Q: What are the target and the starting design?

A: The target is a transcription factor zinc-finger domain-containing protein from an unclassified Bradyrhizobium, possibly just one domain of it. The binder is a 121-residue nanobody, numbered sequentially rather than by an antibody scheme. All structures and outcomes here come from computation, and no affinity is measured.

Target: MFAEMRGRRNMANLKPISCPLCGAEAQDITVATFDGRTICCGFCGDYDVSGTVFEAGLLDRLDRRRRLDALERAKGSAPSGKRPMITSHDL

Starting nanobody: QVQLVESGGGLVQAGGSLRLSCTASGYIFGLLARAWYRQAPGKERELVAAIISKGDTLYADSVKGRFTISRDNTKNTVSLQMDSLKPEDTAVYYCNARLLRAGELLTENFWGQGTQVTVSS

Co-folded model of the target and the binder:
């Protein structure tokens, strides 16, 4: 996990955020060409949120348990070597 | 500051139709989504339909094929066409606008005061 956080050193100028899943301190590491969000969280790991889930606020209405369950579903469907992406199907 | 005003609610018989409308006023910078939520007595507020910035739409499973969300950006209005209404659709319907604050991953939600939809059997 933390070996892959080389991007956190590259994020020295990024503002900390609250993790949208668990509330712990995290970073928004989204590249400019992605219309969703990419989150780096020390507890949840690195994950993507689709543009649809982000813009419609679908995670905001879920309690913490359901948010974390959605991440586990996304991990189960992630291709090998890829960050999980939470889409509306994981909710 | 953003204000949302809903209209179009009322009483209708099962199988009937209603069209809700929601007009936004104020400064709508950073708009992410417009949506309709509903809340029945004793239940939590639930998402009914949403339209995101690039025009894609979402629907709750319980309303797919019966409800249609649309928007008119020139009037800052979002509408919900509700067809084939069922008693289970009885609720207060709230419109919502979701905006992104610049420079942070923070969002702000604005809500209308709600409009009652009652579907009689």
């Amino acid at each position: 996990m933390f070996a892959e956080m080389r991007g956190r050193r590259n994020m020295a100028n990024l503002k900390p955020i609250s993790c949208p899943l668990c509330g712990a301190e995290a970073q928004d590491i989204t590249v400019a060409t992605f219309d969703g969000r990419t989150i780096c969280c020390g507890f949840c790991g690195d994950y993507d949120v689709s543009g649809t889930v982000f813009e419609a606020g679908l995670l905001d209405r879920l309690d913490r348990r359901r948010r974390l369950d959605a991440l586990e579903r996304a991990k189960g469907s992630a291709p090998s070597g890829k960050r999980p992406m939470i889409t509306s199907h994981d909710l | 500051q953003v204000q949302l005003v809903e209209s179009g609610g009322g009483l209708v018989q099962a199988g009937g139709s209603l069209r809700l409308s929601c007009t936004a006023s104020g400064y709508i910078f950073g708009l992410l989504a417009r949506a309709w939520y509903r809340q029945a007595p004793g239940k939590e507020r639930e998402l009914v339909a949403a339209i995101i910035s690039k025009g894609d739409t979402l629907y709750a499973d319980s309303v797919k094929g019966r409800f249609t969300i649309s928007r008119d950006n020139t009037k800052n209005t979002v509408s919900l066409q509700m067809d084939s209404l069922k008693p289970e659709d009885t609720a207060v319907y709230y419109c919502n606008a979701r905006l992104l604050r610049a420079g942070e991953l923070l969002t702000e939600n604005f809500w209308g005061q709600g409009t009652q939809v009652t579907v009689s059997s």

Q: How does the nanobody sit?

A: It gathers around a helical stretch of the target. Binder Leu32 in CDR1 lies against target Phe54 and Glu55. In CDR2, Ile52 meets target Thr52 and Glu55, Ser53 hydrogen-bonds to Glu55, and Lys54 pairs with Asp35. In CDR3, Arg98 hydrogen-bonds to the helix backbone and forms a salt bridge with target Asp60, while Leu105 rests on Ile17, Arg37 and Phe54.

Q: What does L58Y do in CDR2?

A: The variant is expected to be a stronger binder and becomes the best design so far. The binder's leucine touches target Thr52 and Leu58. Tyrosine keeps Leu58 and trades Thr52 for Ser88, so its longer, flat side chain may span this patch better.

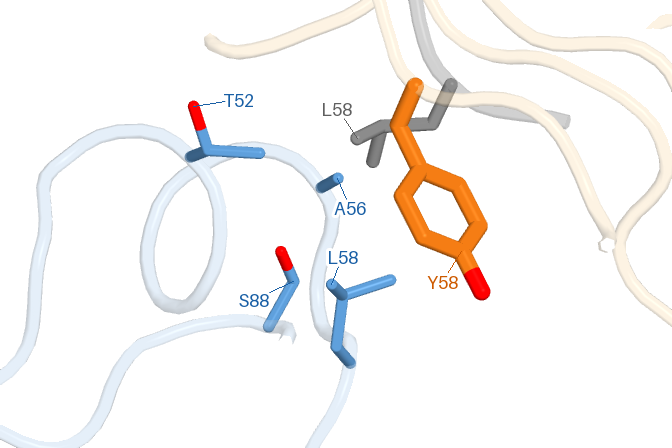
L58Y near target Thr52, Ala56, Leu58 and Ser88, with the old side chain gray, the new one orange and target residues blue. Each close-up shows one of several predicted models, with close polar atoms joined by dashes; some don't hold up in repeat predictions, and the text doesn't count them.

Q: What about A33V, I52Y and L105W together, one in each CDR?

A: They are predicted to destabilize the complex severely and are dropped. Binder Ala33 and Ile52 sit by target Glu55 and Ala56, and Leu105 contacts Ile17, Asp28, Arg37 and Phe54. With all three enlarged, no reliable pose emerges. Crowding is plausible, but no single mutation can be blamed.

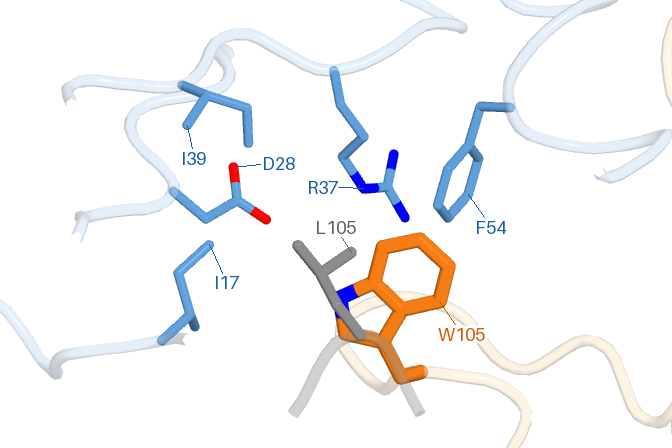
L105W laid onto the earlier design's pose, with target Ile17, Asp28, Arg37, Ile39 and Phe54.

Q: How does A50R in CDR2 fare?

A: A much weaker binder is expected, so alanine stays. Binder Ala50 only grazes target Ala56, and the arginine variant cannot be placed with confidence. A long, charged side chain may lack room here, and target Arg61 nearby could repel it.

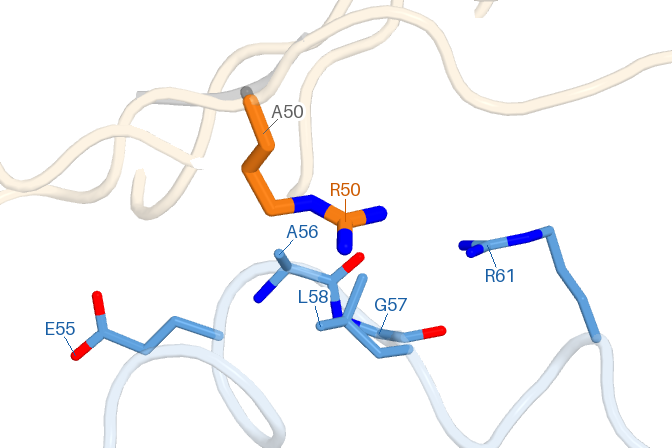
A50R laid onto the earlier design's pose, with target Glu55, Ala56, Gly57, Leu58 and Arg61.

Q: And A33M in CDR1?

A: It is predicted to destabilize the complex greatly and is set aside. Binder Ala33 brushes target Glu55 and Ala56, while methionine leaves the pose uncertain. The light contact probably reflects a tight space rather than a cavity to fill.

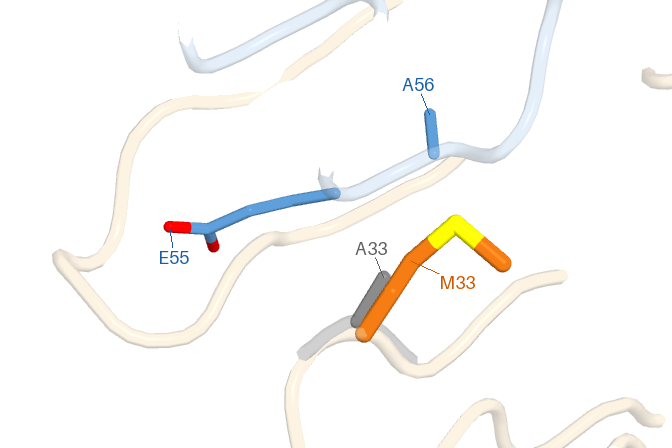
A33M with target Glu55 and Ala56.

Q: What happens with L32H, K54Y and R98L, spread across the CDRs?

A: This variant is expected to be a far weaker binder and is discarded. It has no dependable pose. Histidine makes the binder's contact with target Phe54 more polar, tyrosine removes the charge paired with Asp35, and leucine cannot reproduce Arg98's hydrogen bonds or its bridge to Asp60. Any of these could contribute.

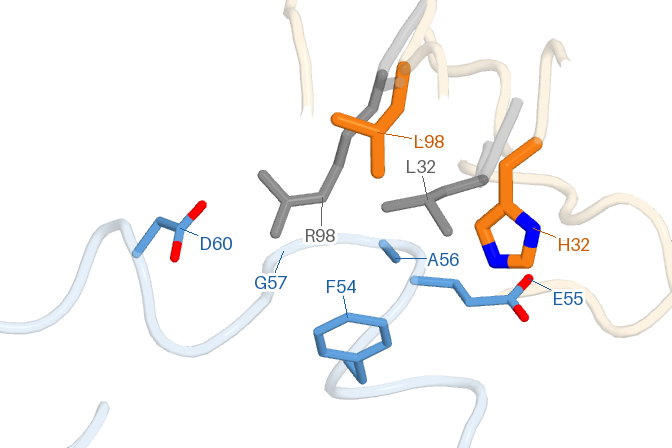
R98L and L32H laid onto the earlier design's pose, with target Phe54, Glu55, Ala56, Gly57 and Asp60.

Q: What does A33R do?

A: Sharp destabilization of the complex is predicted, and Ala33 remains. Arginine might seem a good partner for target Glu55, but alanine's faint contact gives way to no credible pose at all. Since methionine fares similarly, size is the likelier problem than charge.

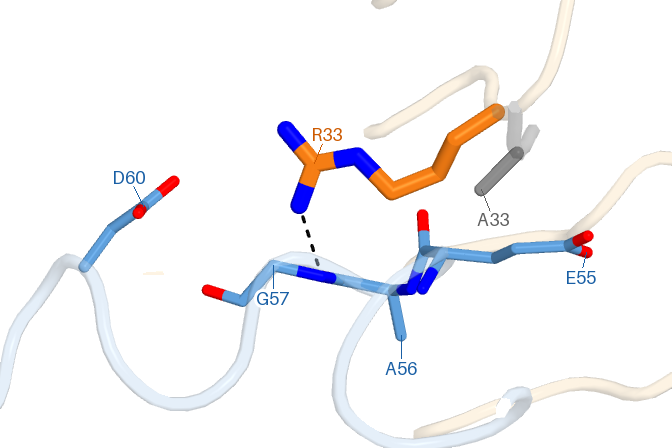
A33R with target Glu55, Ala56, Gly57 and Asp60.

Q: How about I52E in CDR2 with L100R and L105G in CDR3?

A: Together they are expected to make a much weaker binder, and none is kept. The pose becomes unreliable. Glutamate puts negative charge where binder Ile52 meets target Glu55, arginine puts positive charge where Leu100 skims target Arg37, and glycine removes Leu105's packing. Repulsion and lost packing are both possible causes.

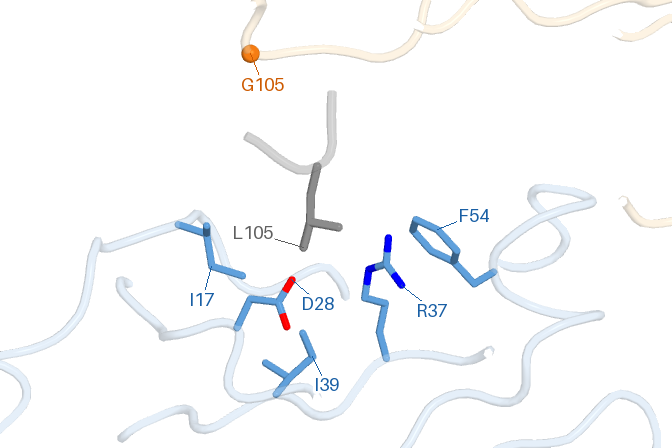
L105G laid onto the earlier design's pose, with target Ile17, Asp28, Arg37, Ile39 and Phe54.

Q: What comes of L105I in CDR3?

A: It is predicted to stabilize the complex and joins Tyr58 in the best design so far. Isoleucine keeps target Ile17, gives up Asp28, Arg37 and Phe54, and gains Pro16 plus a backbone-to-backbone hydrogen bond with Ser18. Beta-branched residues favor extended backbones, which may help the loop line up with this target strand. Elsewhere, binder Ile52 picks up target Gly51, and Tyr58 loses Ser88.

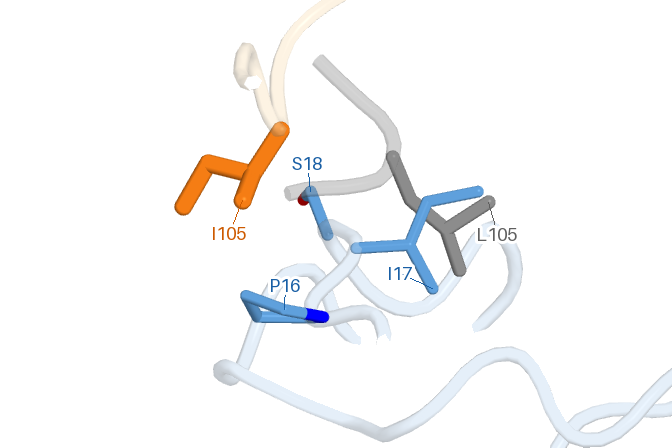
L105I with target Pro16, Ile17 and Ser18, the old binder laid onto the new pose.

Q: What is the effect of R98K in CDR3?

A: The variant is expected to be a far weaker binder, so arginine stays. Binder Arg98 bonds to the backbone of target Phe54 and Glu55, lies against Gly57 and pairs with Asp60. Lysine keeps the charge but yields no trustworthy pose. Arginine's broad guanidinium group can probably serve several partners at once in a way lysine's amine cannot.

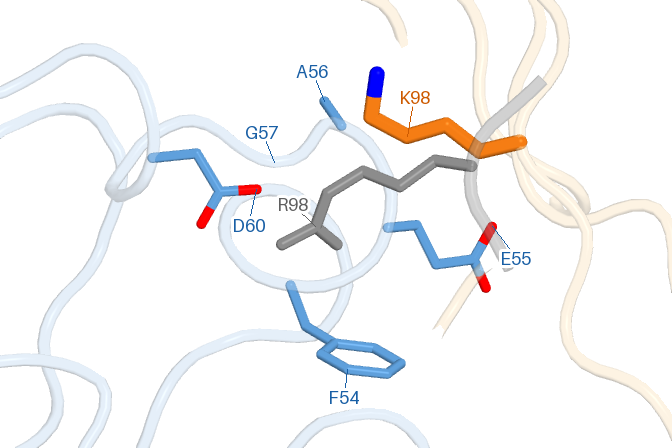
R98K with target Phe54, Glu55, Ala56, Gly57 and Asp60.

Q: And S53A and Y58H in CDR2, plus L100R?

A: The trio is predicted to destabilize the complex badly and is left behind. No clear pose is found. Alanine lacks the hydroxyl that binder Ser53 offers target Glu55, histidine gives target Leu58 a smaller, more polar ring, and arginine again lands near target Arg37. Their effects cannot be separated.

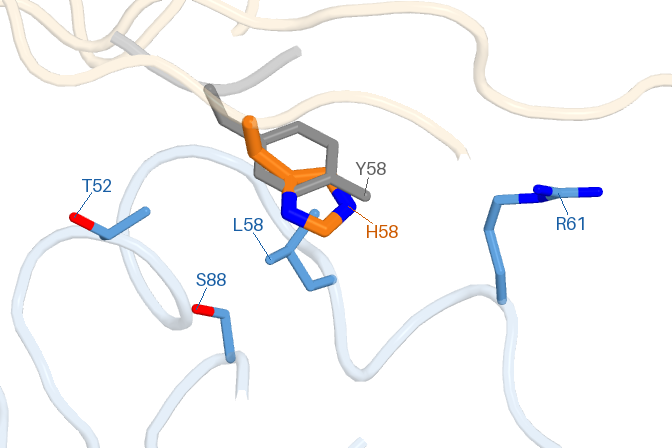
Y58H with target Thr52, Leu58, Arg61 and Ser88.

Q: How does L32T in CDR1 turn out?

A: Expect a much weaker binder; leucine is retained. Binder Leu32 packs against target Phe54 and Glu55, whereas the threonine variant has no convincing placement. Threonine is shorter and more polar, and likely covers this surface poorly.

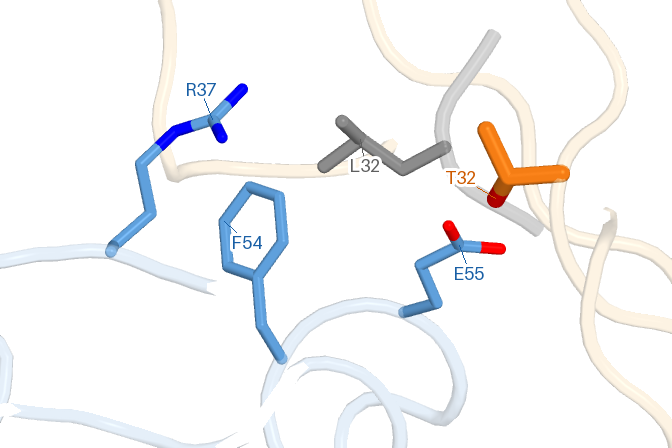
L32T with target Arg37, Phe54 and Glu55.

Q: What about D56N in CDR2?

A: This mutation is predicted to stabilize the complex and is carried forward. Both the binder's aspartate and its asparagine only brush target Thr52, while framework Tyr37 gains a contact with target Arg61. The local contacts do not explain the gain, though shedding a negative charge may suit a site bearing Asp35 and Glu55.

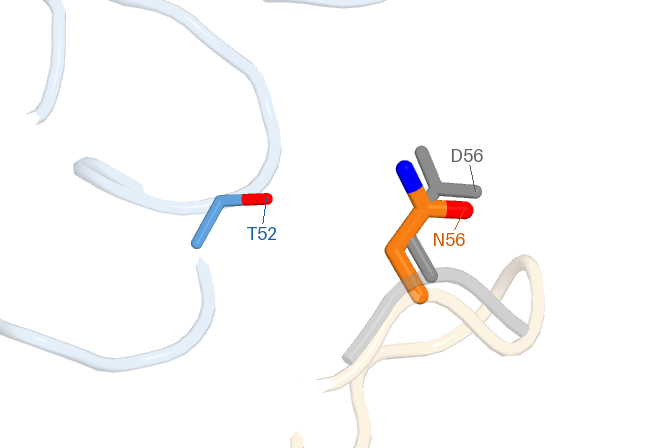
D56N with target Thr52.

Q: What do I52T in CDR2 and E104H and L106R in CDR3 do together?

A: They are expected to give a stronger binder, and all three enter the best design so far. The binder's new Thr52 keeps target Thr52 and Glu55 but releases Gly51 and Ala56. Binder His104 grazes target Pro16 as glutamate does, and Arg106 adds a faint touch on Gly23 to the one on Ser18.

Binder Ala33 now packs against target Glu55 and Ala56 and forms a backbone hydrogen bond to Glu55, while Leu32 and Arg98 lose their contacts with target Phe54. The smaller threonine may let the helix settle toward Ala33, but no mutation can take sole credit.

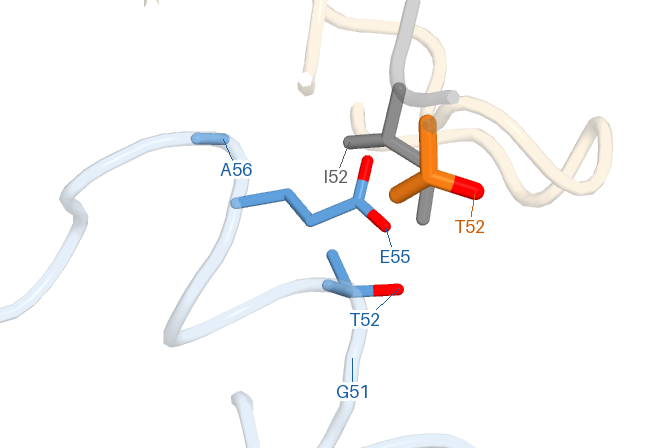
I52T with target Gly51, Thr52, Glu55 and Ala56.

Q: How about S53Y in CDR2 with I105M and T107W in CDR3?

A: A large destabilization of the complex is predicted, so these are not adopted. Binder Tyr53 keeps the backbone hydrogen bond to target Glu55 but loses serine's side-chain bond. Met105 adds packing on target Ser18 and Glu25 but forfeits the backbone bond to Ser18. Trp107 presses on target Phe54 and Glu55, where threonine hardly reaches Phe54 and Asp60.

Binder Leu31 and Thr52 gain contacts, but Leu32 and Ala33 lose their packing and bond, respectively, to Glu55. The added bulk seems a poor exchange for the original hydrogen bonds.

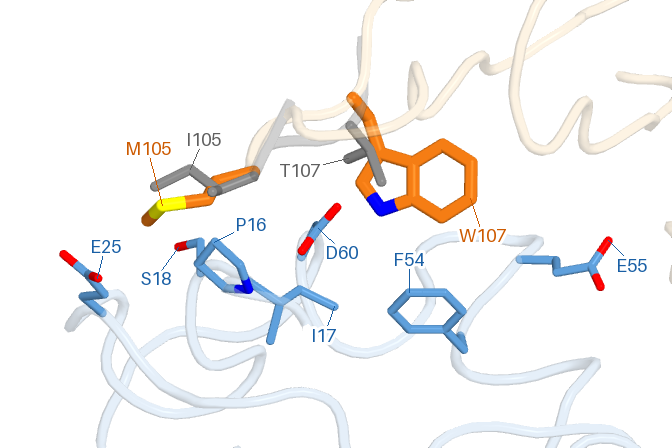
I105M and T107W with target Pro16, Ile17, Ser18, Glu25, Phe54, Glu55 and Asp60.

Q: What does L100V do in CDR3?

A: It is expected to make a far weaker binder, and leucine stays. Binder Leu100 lightly touches target Ile17, Arg37 and Phe54, while the shorter valine makes no lasting contact. So small a loss hardly explains the outcome; leucine may also support the loop's shape.

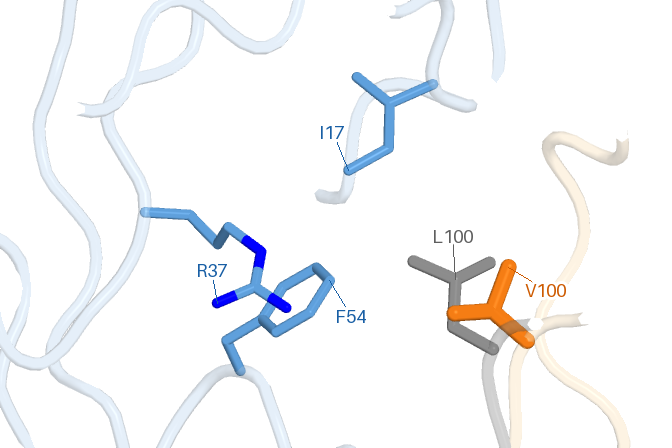
L100V with target Ile17, Arg37 and Phe54.

Q: And Y58L in CDR2?

A: Returning to leucine is predicted to destabilize the complex, so tyrosine is kept. Binder Tyr58 here contacts target Leu58 and Ser88, while leucine reaches only Leu58. This agrees with the earlier swap in the opposite direction and suggests that the ring's reach helps.

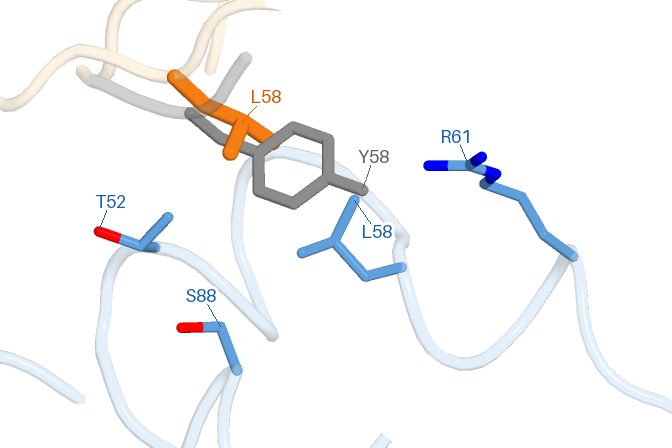
Y58L with target Thr52, Leu58, Arg61 and Ser88.

Q: Which design is best overall?

A: The one carrying I52T, D56N, L58Y, E104H, L105I and L106R is expected to be a much stronger binder than the start, and its interface is confidently predicted. In this model, binder Asn56 hydrogen-bonds to target Asp35, Lys54 simply packs against Asp35, and framework Leu47 meets target Arg61.

Final nanobody: QVQLVESGGGLVQAGGSLRLSCTASGYIFGLLARAWYRQAPGKERELVAAITSKGNTYYADSVKGRFTISRDNTKNTVSLQMDSLKPEDTAVYYCNARLLRAGHIRTENFWGQGTQVTVSS

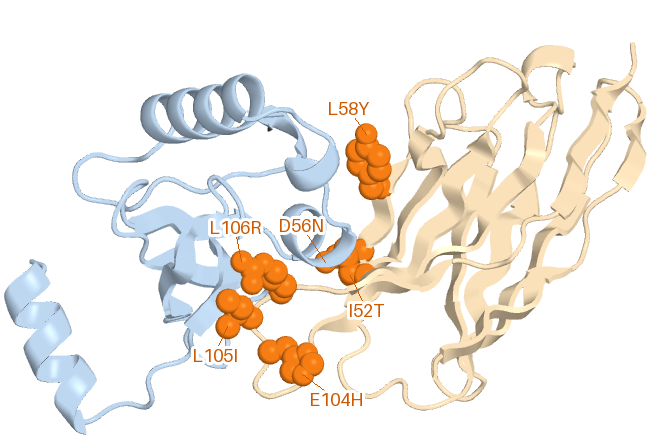
The whole final complex, with the target pale blue, the binder pale orange and side chains that differ from the start as orange spheres.

Q: What does this target want from a binder?

A: The predictions favor a close, hydrogen-bonded fit around target Glu55. On the binder, that means leucine at 32 for packing, a small alanine at 33, and arginine at 98 to bond to the helix backbone and Asp60. Serine at 53 and threonine at 52 suit this arrangement, though neither is varied alone.

Around that core, they favor tyrosine at binder position 58 against target Leu58 and Ser88, neutral asparagine at 56 near Asp35, leucine at 100, and isoleucine at 105 along the Pro16 to Ser18 strand. They disfavor long side chains at 33 or 50, lysine at 98, and shortening Leu32 or Leu100. A residue that scarcely touches this target is not necessarily free to change.